# A nanobody against a DUF2203 domain protein

The target, a DUF2203 domain-containing protein from an Acidobacteriota bacterium: MDAEPSEPKLFTVQEAQEVVEKIRPMVDRMLRAFSQIREEIESATHEKSLQPGDSEVAQRLESRGVAPRLLKEINGTIQAIQSYGCVVNGPEVGLIDFPCLLGNEIVFLCWKFGEPKIGHWHRIPDGFAGRRALLERDDGAQSVTIVH

The starting nanobody: QVQLVESGGGSVQAGGSLRLSCAASGNISSIKVMGWFRQGPGKEREGVASIYRQYNQPYYTDSVKGRFTISQDNAKNTIYLQMNSLKPEDTAMYFCAGLSSYTDNPFDPDSYDYWGRGTQVTVSS

Computed backbone of the complex, before any changes:
Amino acid sequence: MDAEPSEPKLFTVQEAQEVVEKIRPMVDRMLRAFSQIREEIESATHEKSLQPGDSEVAQRLESRGVAPRLLKEINGTIQAIQSYGCVVNGPEVGLIDFPCLLGNEIVFLCWKFGEPKIGHWHRIPDGFAGRRALLERDDGAQSVTIVH
Amino acid sequence: QVQLVESGGGSVQAGGSLRLSCAASGNISSIKVMGWFRQGPGKEREGVASIYRQYNQPYYTDSVKGRFTISQDNAKNTIYLQMNSLKPEDTAMYFCAGLSSYTDNPFDPDSYDYWGRGTQVTVSS
């Protein structure tokens, strides 16, 4: 096993935005794979009047090879996205976090699929629900700021 | 598989200090977040402190900020909880927990994969 670097990649807002543009189609593909799983569950459920949690639904999906193939695609896409140094925190809804240094604290720049650009950040334990908007500087640039 | 073993619990007078240790063994290279939780009598298990190992970055719940310090020693695969200015309300069973994936919610016990058996801390008034 090769050791990971001891220092994580830390992003500026600009660097994170550049990665967002590269990963946007990968996140889209990942979300489509989740959507296809949901459609296959629905189809198998309606065809036999089953419920989504019934063991027969899982069995039918496995016999068709759909769930293993789509799960492999999702996992591979997650790994590819994370190879840029970001974190896939909510793969089913397309939540991507980018480590960023704010003063002496590492925080996450936060992007959700569908947002046109990175516009928020949060302290790691605050999560998506506690995200705060980036502050715009006088020159139009965006920055993370410390709240006292 | 990862095993976590806590030590360092005991009884202490209010205002005193204790240092808890949690030694990790097994496939520990996969553990990304570690934390301390506690469960007092008749209460639910609650978060105390967490550390994101890759970032060496600690977080604390409000009830312990300024009094407790979480730290790690990667050479020993051990995390610590230094507990100062202890209060009777800190009396609880303290648990070490480990997580092999990422979380935005490090104080939610449901986020964690691995748990130790706990060590008792009793603070008398």

The site spanned the target's strands around Asn89 and Ile106, its N-terminal loop at Pro8, and a helical patch at Ile124 and Pro125. The nanobody approached it with CDR2 and CDR3. Residues are numbered sequentially along each chain, without an antibody scheme. All structures and binding effects here were computed rather than measured, and may be mistaken.

## CDR2 and its neighbors in CDR3

The nanobody's Tyr52→Lys was computed to be unfavorable. This CDR2 tyrosine had rested against the target's Ile124, and with lysine the complex could not be modelled reliably. A flexible, charged chain is probably a poor partner for that hydrophobic surface.

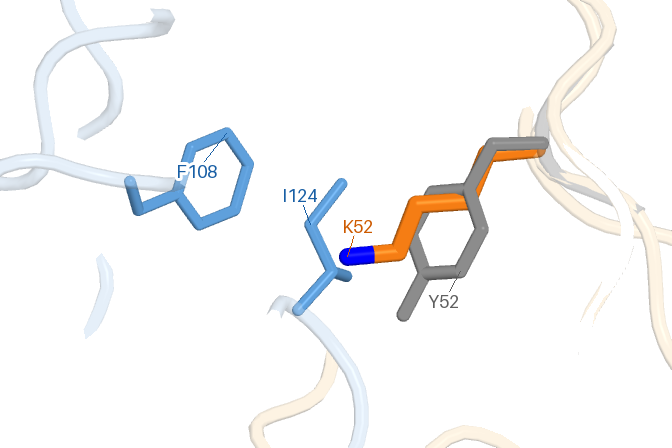
Tyr52→Lys laid onto the parent's pose, with the old side chain gray, the new one orange, and target Phe108 and Ile124 blue. Only one of the repeated predictions is pictured each time, with dashes for its possible hydrogen bonds; some don't hold up in repeat predictions, and the text doesn't count them.

Gln54→Glu, also in CDR2, left predicted affinity about the same. Both side chains lay against target Pro8, although the binder's Tyr102 slipped away from target Asn89. Glutamate keeps glutamine's shape, and its charge apparently mattered little. The starting design remained the parent sequence.

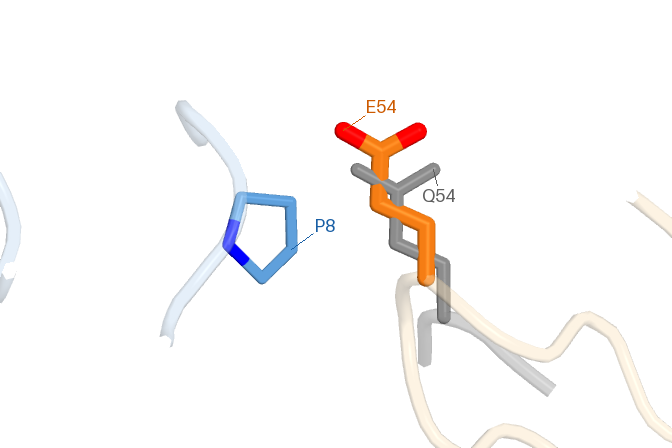
Gln54→Glu beside target Pro8.

Predicted affinity was lower with Tyr52→Phe. Although a ring remained available for target Ile124, no dependable binding geometry emerged. The hydroxyl may therefore matter, but the parent's contacts did not show why.

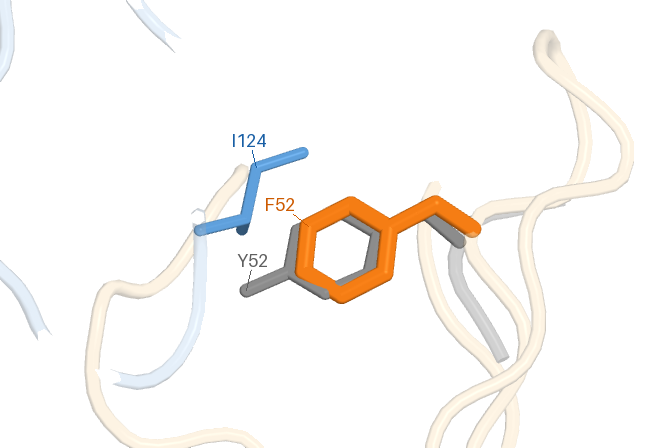
Tyr52→Phe with target Ile124.

A variant combining Tyr55→His and Tyr59→Leu in CDR2 with Tyr102→Phe and Pro106→Ser in CDR3 was computed to be unfavorable. In the parent, Tyr55 touched target Pro8, Ile106, Phe108 and Ile124, while Tyr59 hydrogen-bonded to target Glu105. Tyr102 lay on the target's strands and Pro106 on its Pro125. The variant's placement was uncertain, and no single change could be blamed.

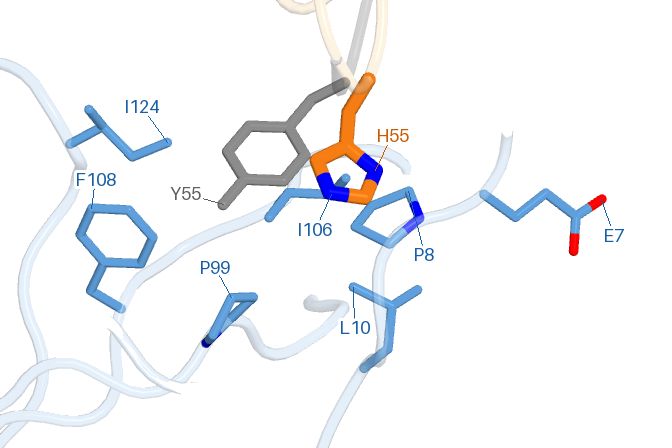
Tyr55→His laid onto the parent's pose, among target Pro8, Ile106, Phe108 and Ile124.

Tyr102→Met gave higher predicted affinity and became the parent sequence. Tyrosine had covered target Val87, Asn89 and Phe108, whereas methionine kept only Phe108. A pliable thioether suits an aromatic neighbor, but the reduced contact did not explain the gain.

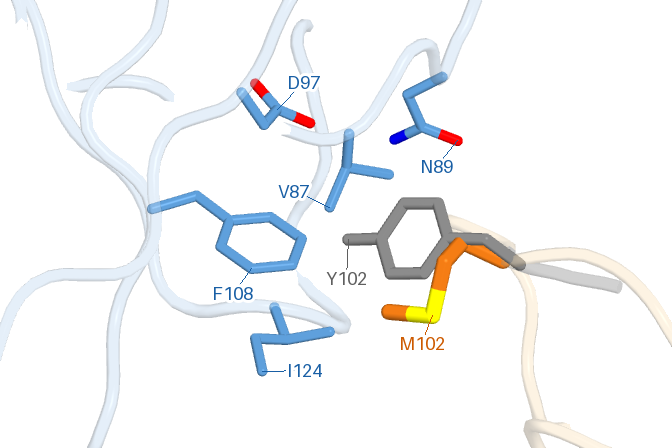
Tyr102→Met near target Val87, Asn89 and Phe108.

Predicted affinity was much lower after Tyr59→Thr. The tyrosine had hydrogen-bonded to target Glu105 while leaning on Arg123 and Pro125, and the variant found no convincing pose. Threonine has a hydroxyl too, but probably holds it too close to the backbone to reach.

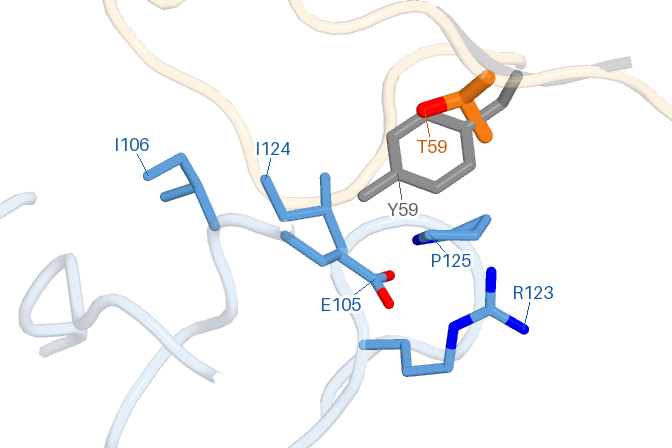
Tyr59→Thr facing target Glu105, Arg123 and Pro125.

Tyr52→Lys, repeated on the Met102 parent, was computed to be strongly unfavorable. Again, replacing the ring that met target Ile124 left the docking uncertain, so the change in CDR3 had not made lysine acceptable.

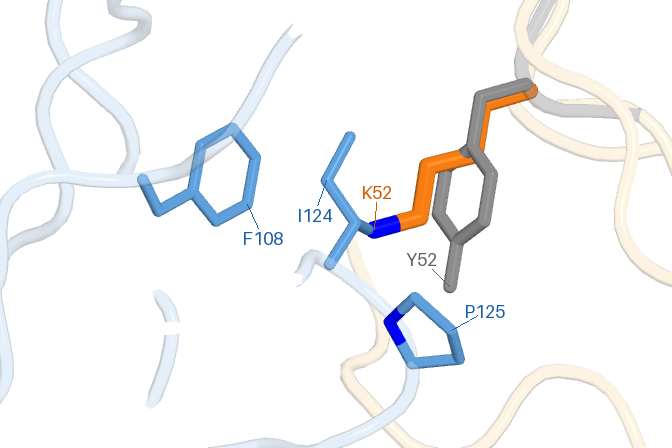
Tyr52→Lys laid onto the parent's pose near target Phe108, Ile124 and Pro125.

Changing CDR2 with Tyr52→Thr, Tyr55→Trp, Gln57→Leu and Tyr59→Gln together made predicted affinity far lower. The tyrosines had covered the target from Pro8 to Pro125, and Gln57 had hydrogen-bonded to the backbone of target Ile106, something a leucine side chain cannot do. No reliable complex was obtained, and the individual effects could not be separated.

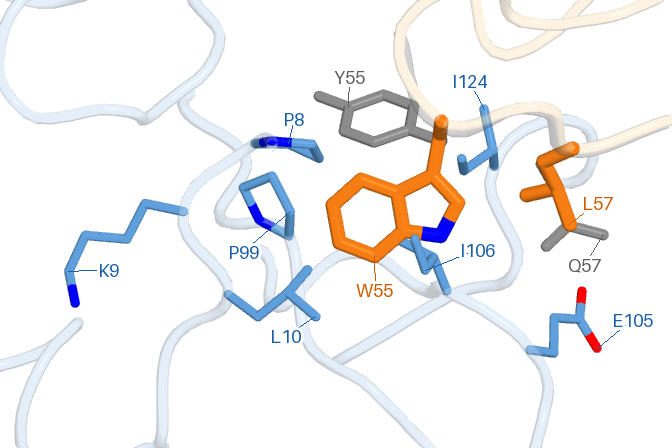
Tyr55→Trp and Gln57→Leu laid onto the parent's pose near target Pro8, Pro99, Glu105 and Ile106.

Tyr59→Val was computed to be unfavorable, and its binding mode was unresolved. Valine offers neither a donor for target Glu105 nor a broad face for Arg123 and Pro125. As with threonine, a short branched side chain seemed unable to stand in for tyrosine.

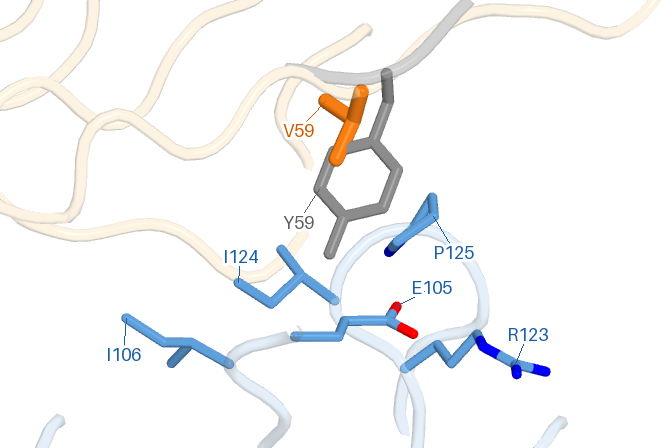
Tyr59→Val opposite target Glu105, Arg123 and Pro125.

## Around the target's Asn89 and Pro125

With Thr103→Leu in CDR3, predicted affinity was higher. Threonine had only grazed target Ile124, while leucine settled against target Asn89. Its extra length plausibly covered a part of the strand that Met102 had left open. Leu103 joined Met102 in the parent sequence.

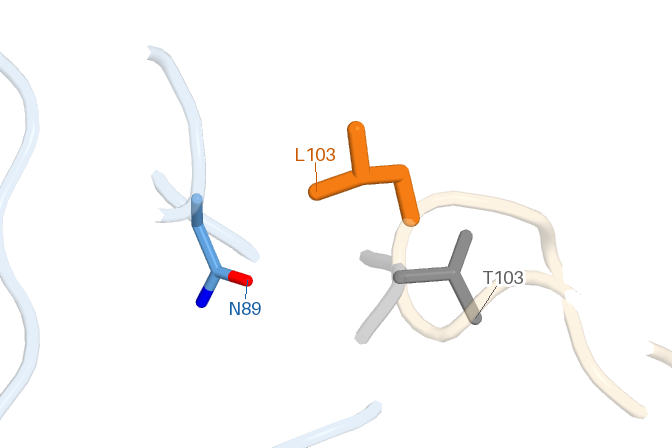
Thr103→Leu next to target Asn89.

Pro106→Lys, further along CDR3, was computed to be very unfavorable. Proline had sat against target Pro125, but lysine merely brushed Pro125 and Asp126, forming no salt bridge. The binder's Tyr59 also lost its packing against target Glu105. Proline's compact ring probably supplied both a close fit and a stiffer loop.

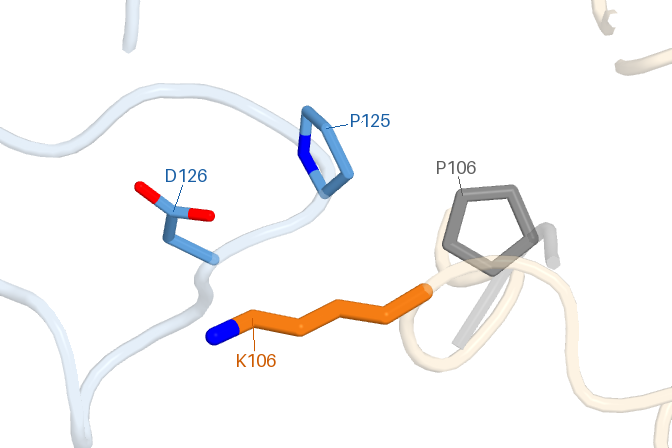
Pro106→Lys by target Pro125 and Asp126.

Tyr59→Phe brought much lower predicted affinity, with no trustworthy pose. The ring that had met target Arg123 and Pro125 was retained, and only the hydroxyl was removed. This was the clearest hint that the hydrogen bond to target Glu105 mattered, and it fitted the threonine and valine results.

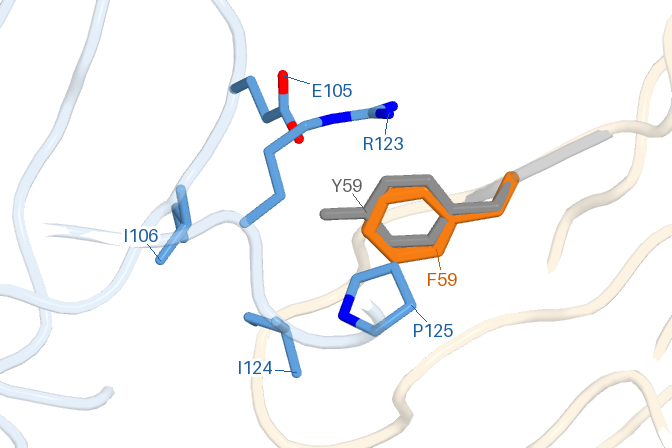
Tyr59→Phe laid onto the parent's pose near target Glu105, Arg123 and Pro125.

## The target's N-terminal loop and strand surface

Gln54→Arg was computed to be favorable and was carried forward. Glutamine by then made only glancing contact with target Pro8. Arginine packed against Pro8 and Glu4, formed a salt bridge with Glu4, and hydrogen-bonded to the Pro5 backbone. Since glutamate had been neutral in effect, the benefit likely came from arginine's reach and donor groups, beyond charge alone.

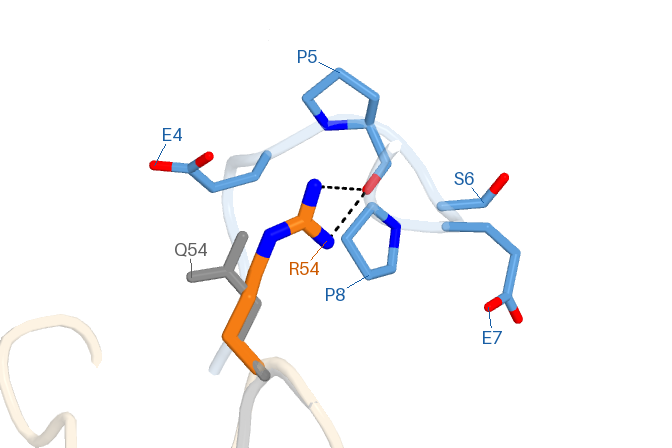
Gln54→Arg along the target segment from Glu4 to Pro8.

Predicted affinity was higher for a variant carrying Arg53→Pro and Pro58→Ala in CDR2 with Met102→Tyr and Asp104→Gly in CDR3. Position 53 gave up its contact with target Met1, while positions 58 and 104 had no persistent target contact before or after. The restored Tyr102 again covered target Val87, Asn89 and Phe108, and the binder's Gln57 gained packing against target Ile106. Exchanging prolines and adding glycine may have altered loop shape, but no change could be credited alone. All four entered the parent sequence.

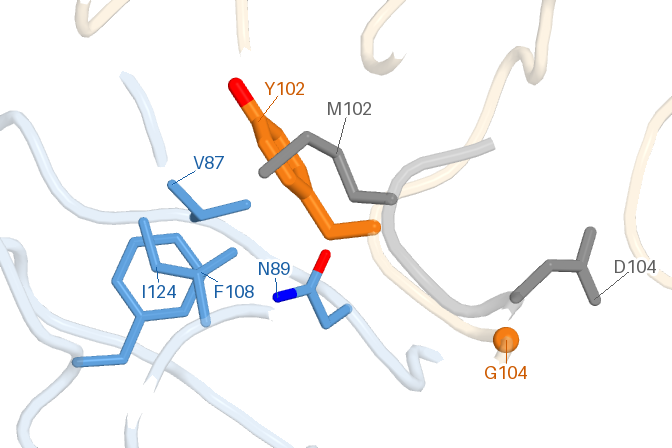
Met102→Tyr and Asp104→Gly with target Val87, Asn89, Phe108 and Ile124.

Tyr55→Trp was computed to be unfavorable. Tryptophan touched the same target residues as tyrosine: Pro8, Pro99, Ile106, Phe108 and Ile124. Elsewhere, the binder's Ile28 gained a backbone hydrogen bond with target Met1, but Tyr52 lost target Pro125 and Tyr102 lost target Asn89. The bulkier ring may have nudged the nanobody out of its fit.

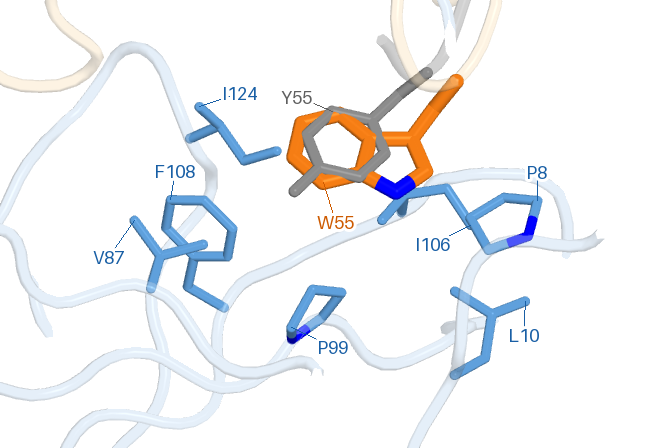
Tyr55→Trp among target Pro8, Pro99, Ile106, Phe108 and Ile124.

Removing a side chain with Tyr102→Gly gave lower predicted affinity. The position no longer held target Val87, Asn89 or Phe108, and the binder's Tyr52 and Tyr59 lost packing against target Pro125 and Glu105, respectively. Taken with the methionine result, this suggested a need for a sizeable side chain reaching Phe108, though not necessarily an aromatic one.

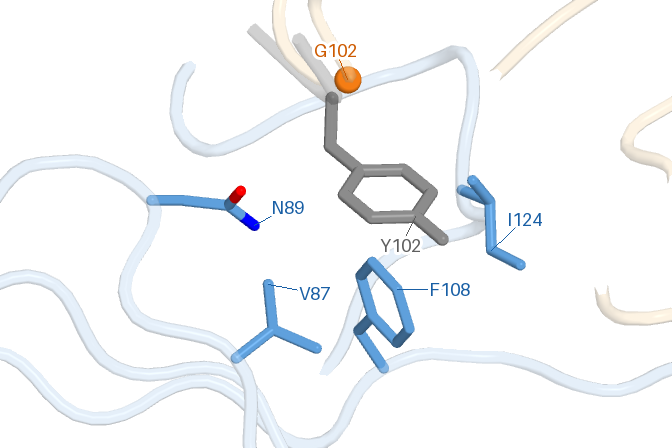
Tyr102→Gly over target Val87, Asn89 and Phe108.

Tyr55→Asp was computed to be strongly unfavorable, and the nanobody could not be placed with confidence. Tyrosine had occupied the hydrophobic patch formed by target Pro8, Pro99, Ile106, Phe108 and Ile124. Aspartate would probably leave that space underfilled while burying an unpaired charge.

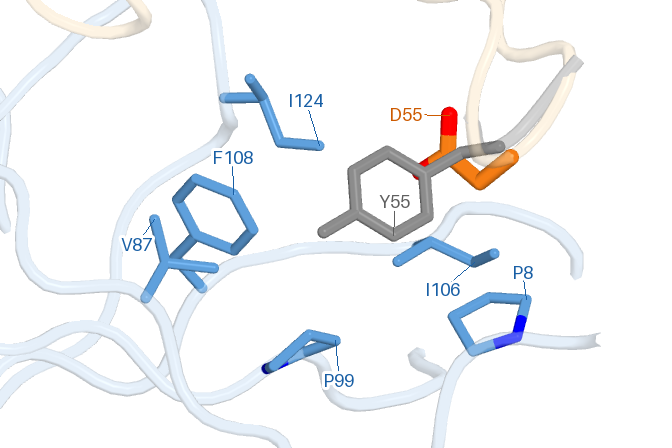
Tyr55→Asp laid onto the parent's pose near target Pro8, Pro99, Ile106, Phe108 and Ile124.

Ser30→Asn in CDR1 made little difference to predicted affinity and was not kept. Neither residue maintained contact with the target, so swapping these small polar groups presumably left the interface undisturbed.

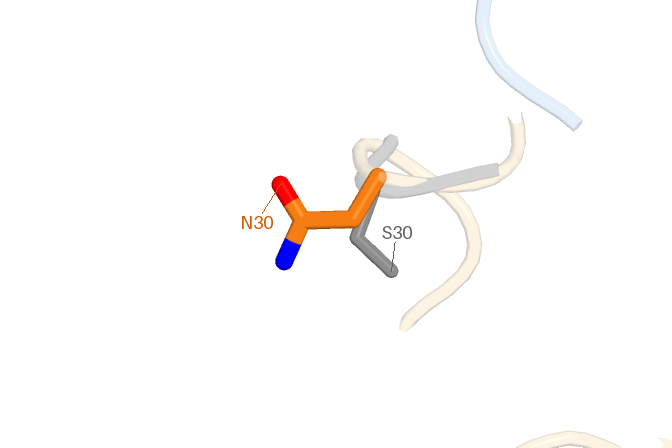
Ser30→Asn, with no target residue close enough to be drawn.

## The interface as a whole

The best design was the parent sequence established by the variant that restored Tyr102: QVQLVESGGGSVQAGGSLRLSCAASGNISSIKVMGWFRQGPGKEREGVASIYPRYNQAYYTDSVKGRFTISQDNAKNTIYLQMNSLKPEDTAMYFCAGLSSYLGNPFDPDSYDYWGRGTQVTVSS

It differed from the start by Arg53→Pro, Gln54→Arg, Pro58→Ala, Thr103→Leu and Asp104→Gly. Its predicted affinity was far higher, and its interface was modelled with confidence. Here Arg54 lay on target Pro8 and hydrogen-bonded to the Ser6 backbone. The Glu4 salt bridge had not persisted, so it should not be regarded as a fixed anchor.

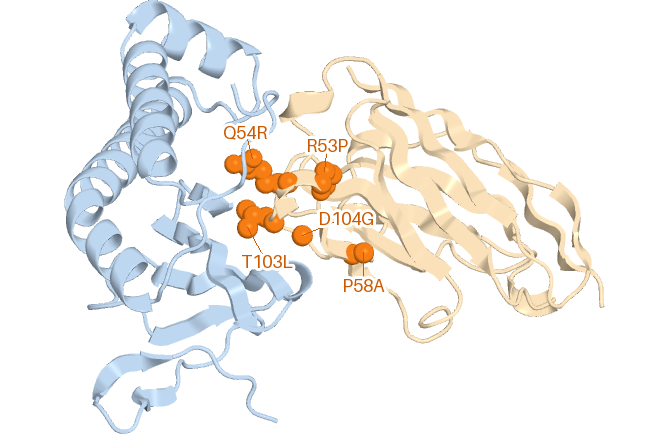
The final complex, with the target pale blue, the binder pale orange, and side chains that differ from the start as orange spheres.

The predictions favored a core of CDR2 tyrosines: Tyr52 against target Ile124 and Pro125, Tyr55 in the hydrophobic patch around target Ile106 and Phe108, and Tyr59 donating a hydrogen bond to target Glu105. Gln57 added a bond to the target's backbone, though it was never tested alone. Around this core they favored a long hydrogen-bond donor at binder position 54, tyrosine or methionine at 102 to reach target Phe108, leucine at 103 over target Asn89, and proline at 106 against target Pro125. They argued against charge at binder positions 52, 55 and 106, losing the hydroxyl at 52 or 59, enlarging the ring at 55, and shortening the side chain drastically at 59 or 102.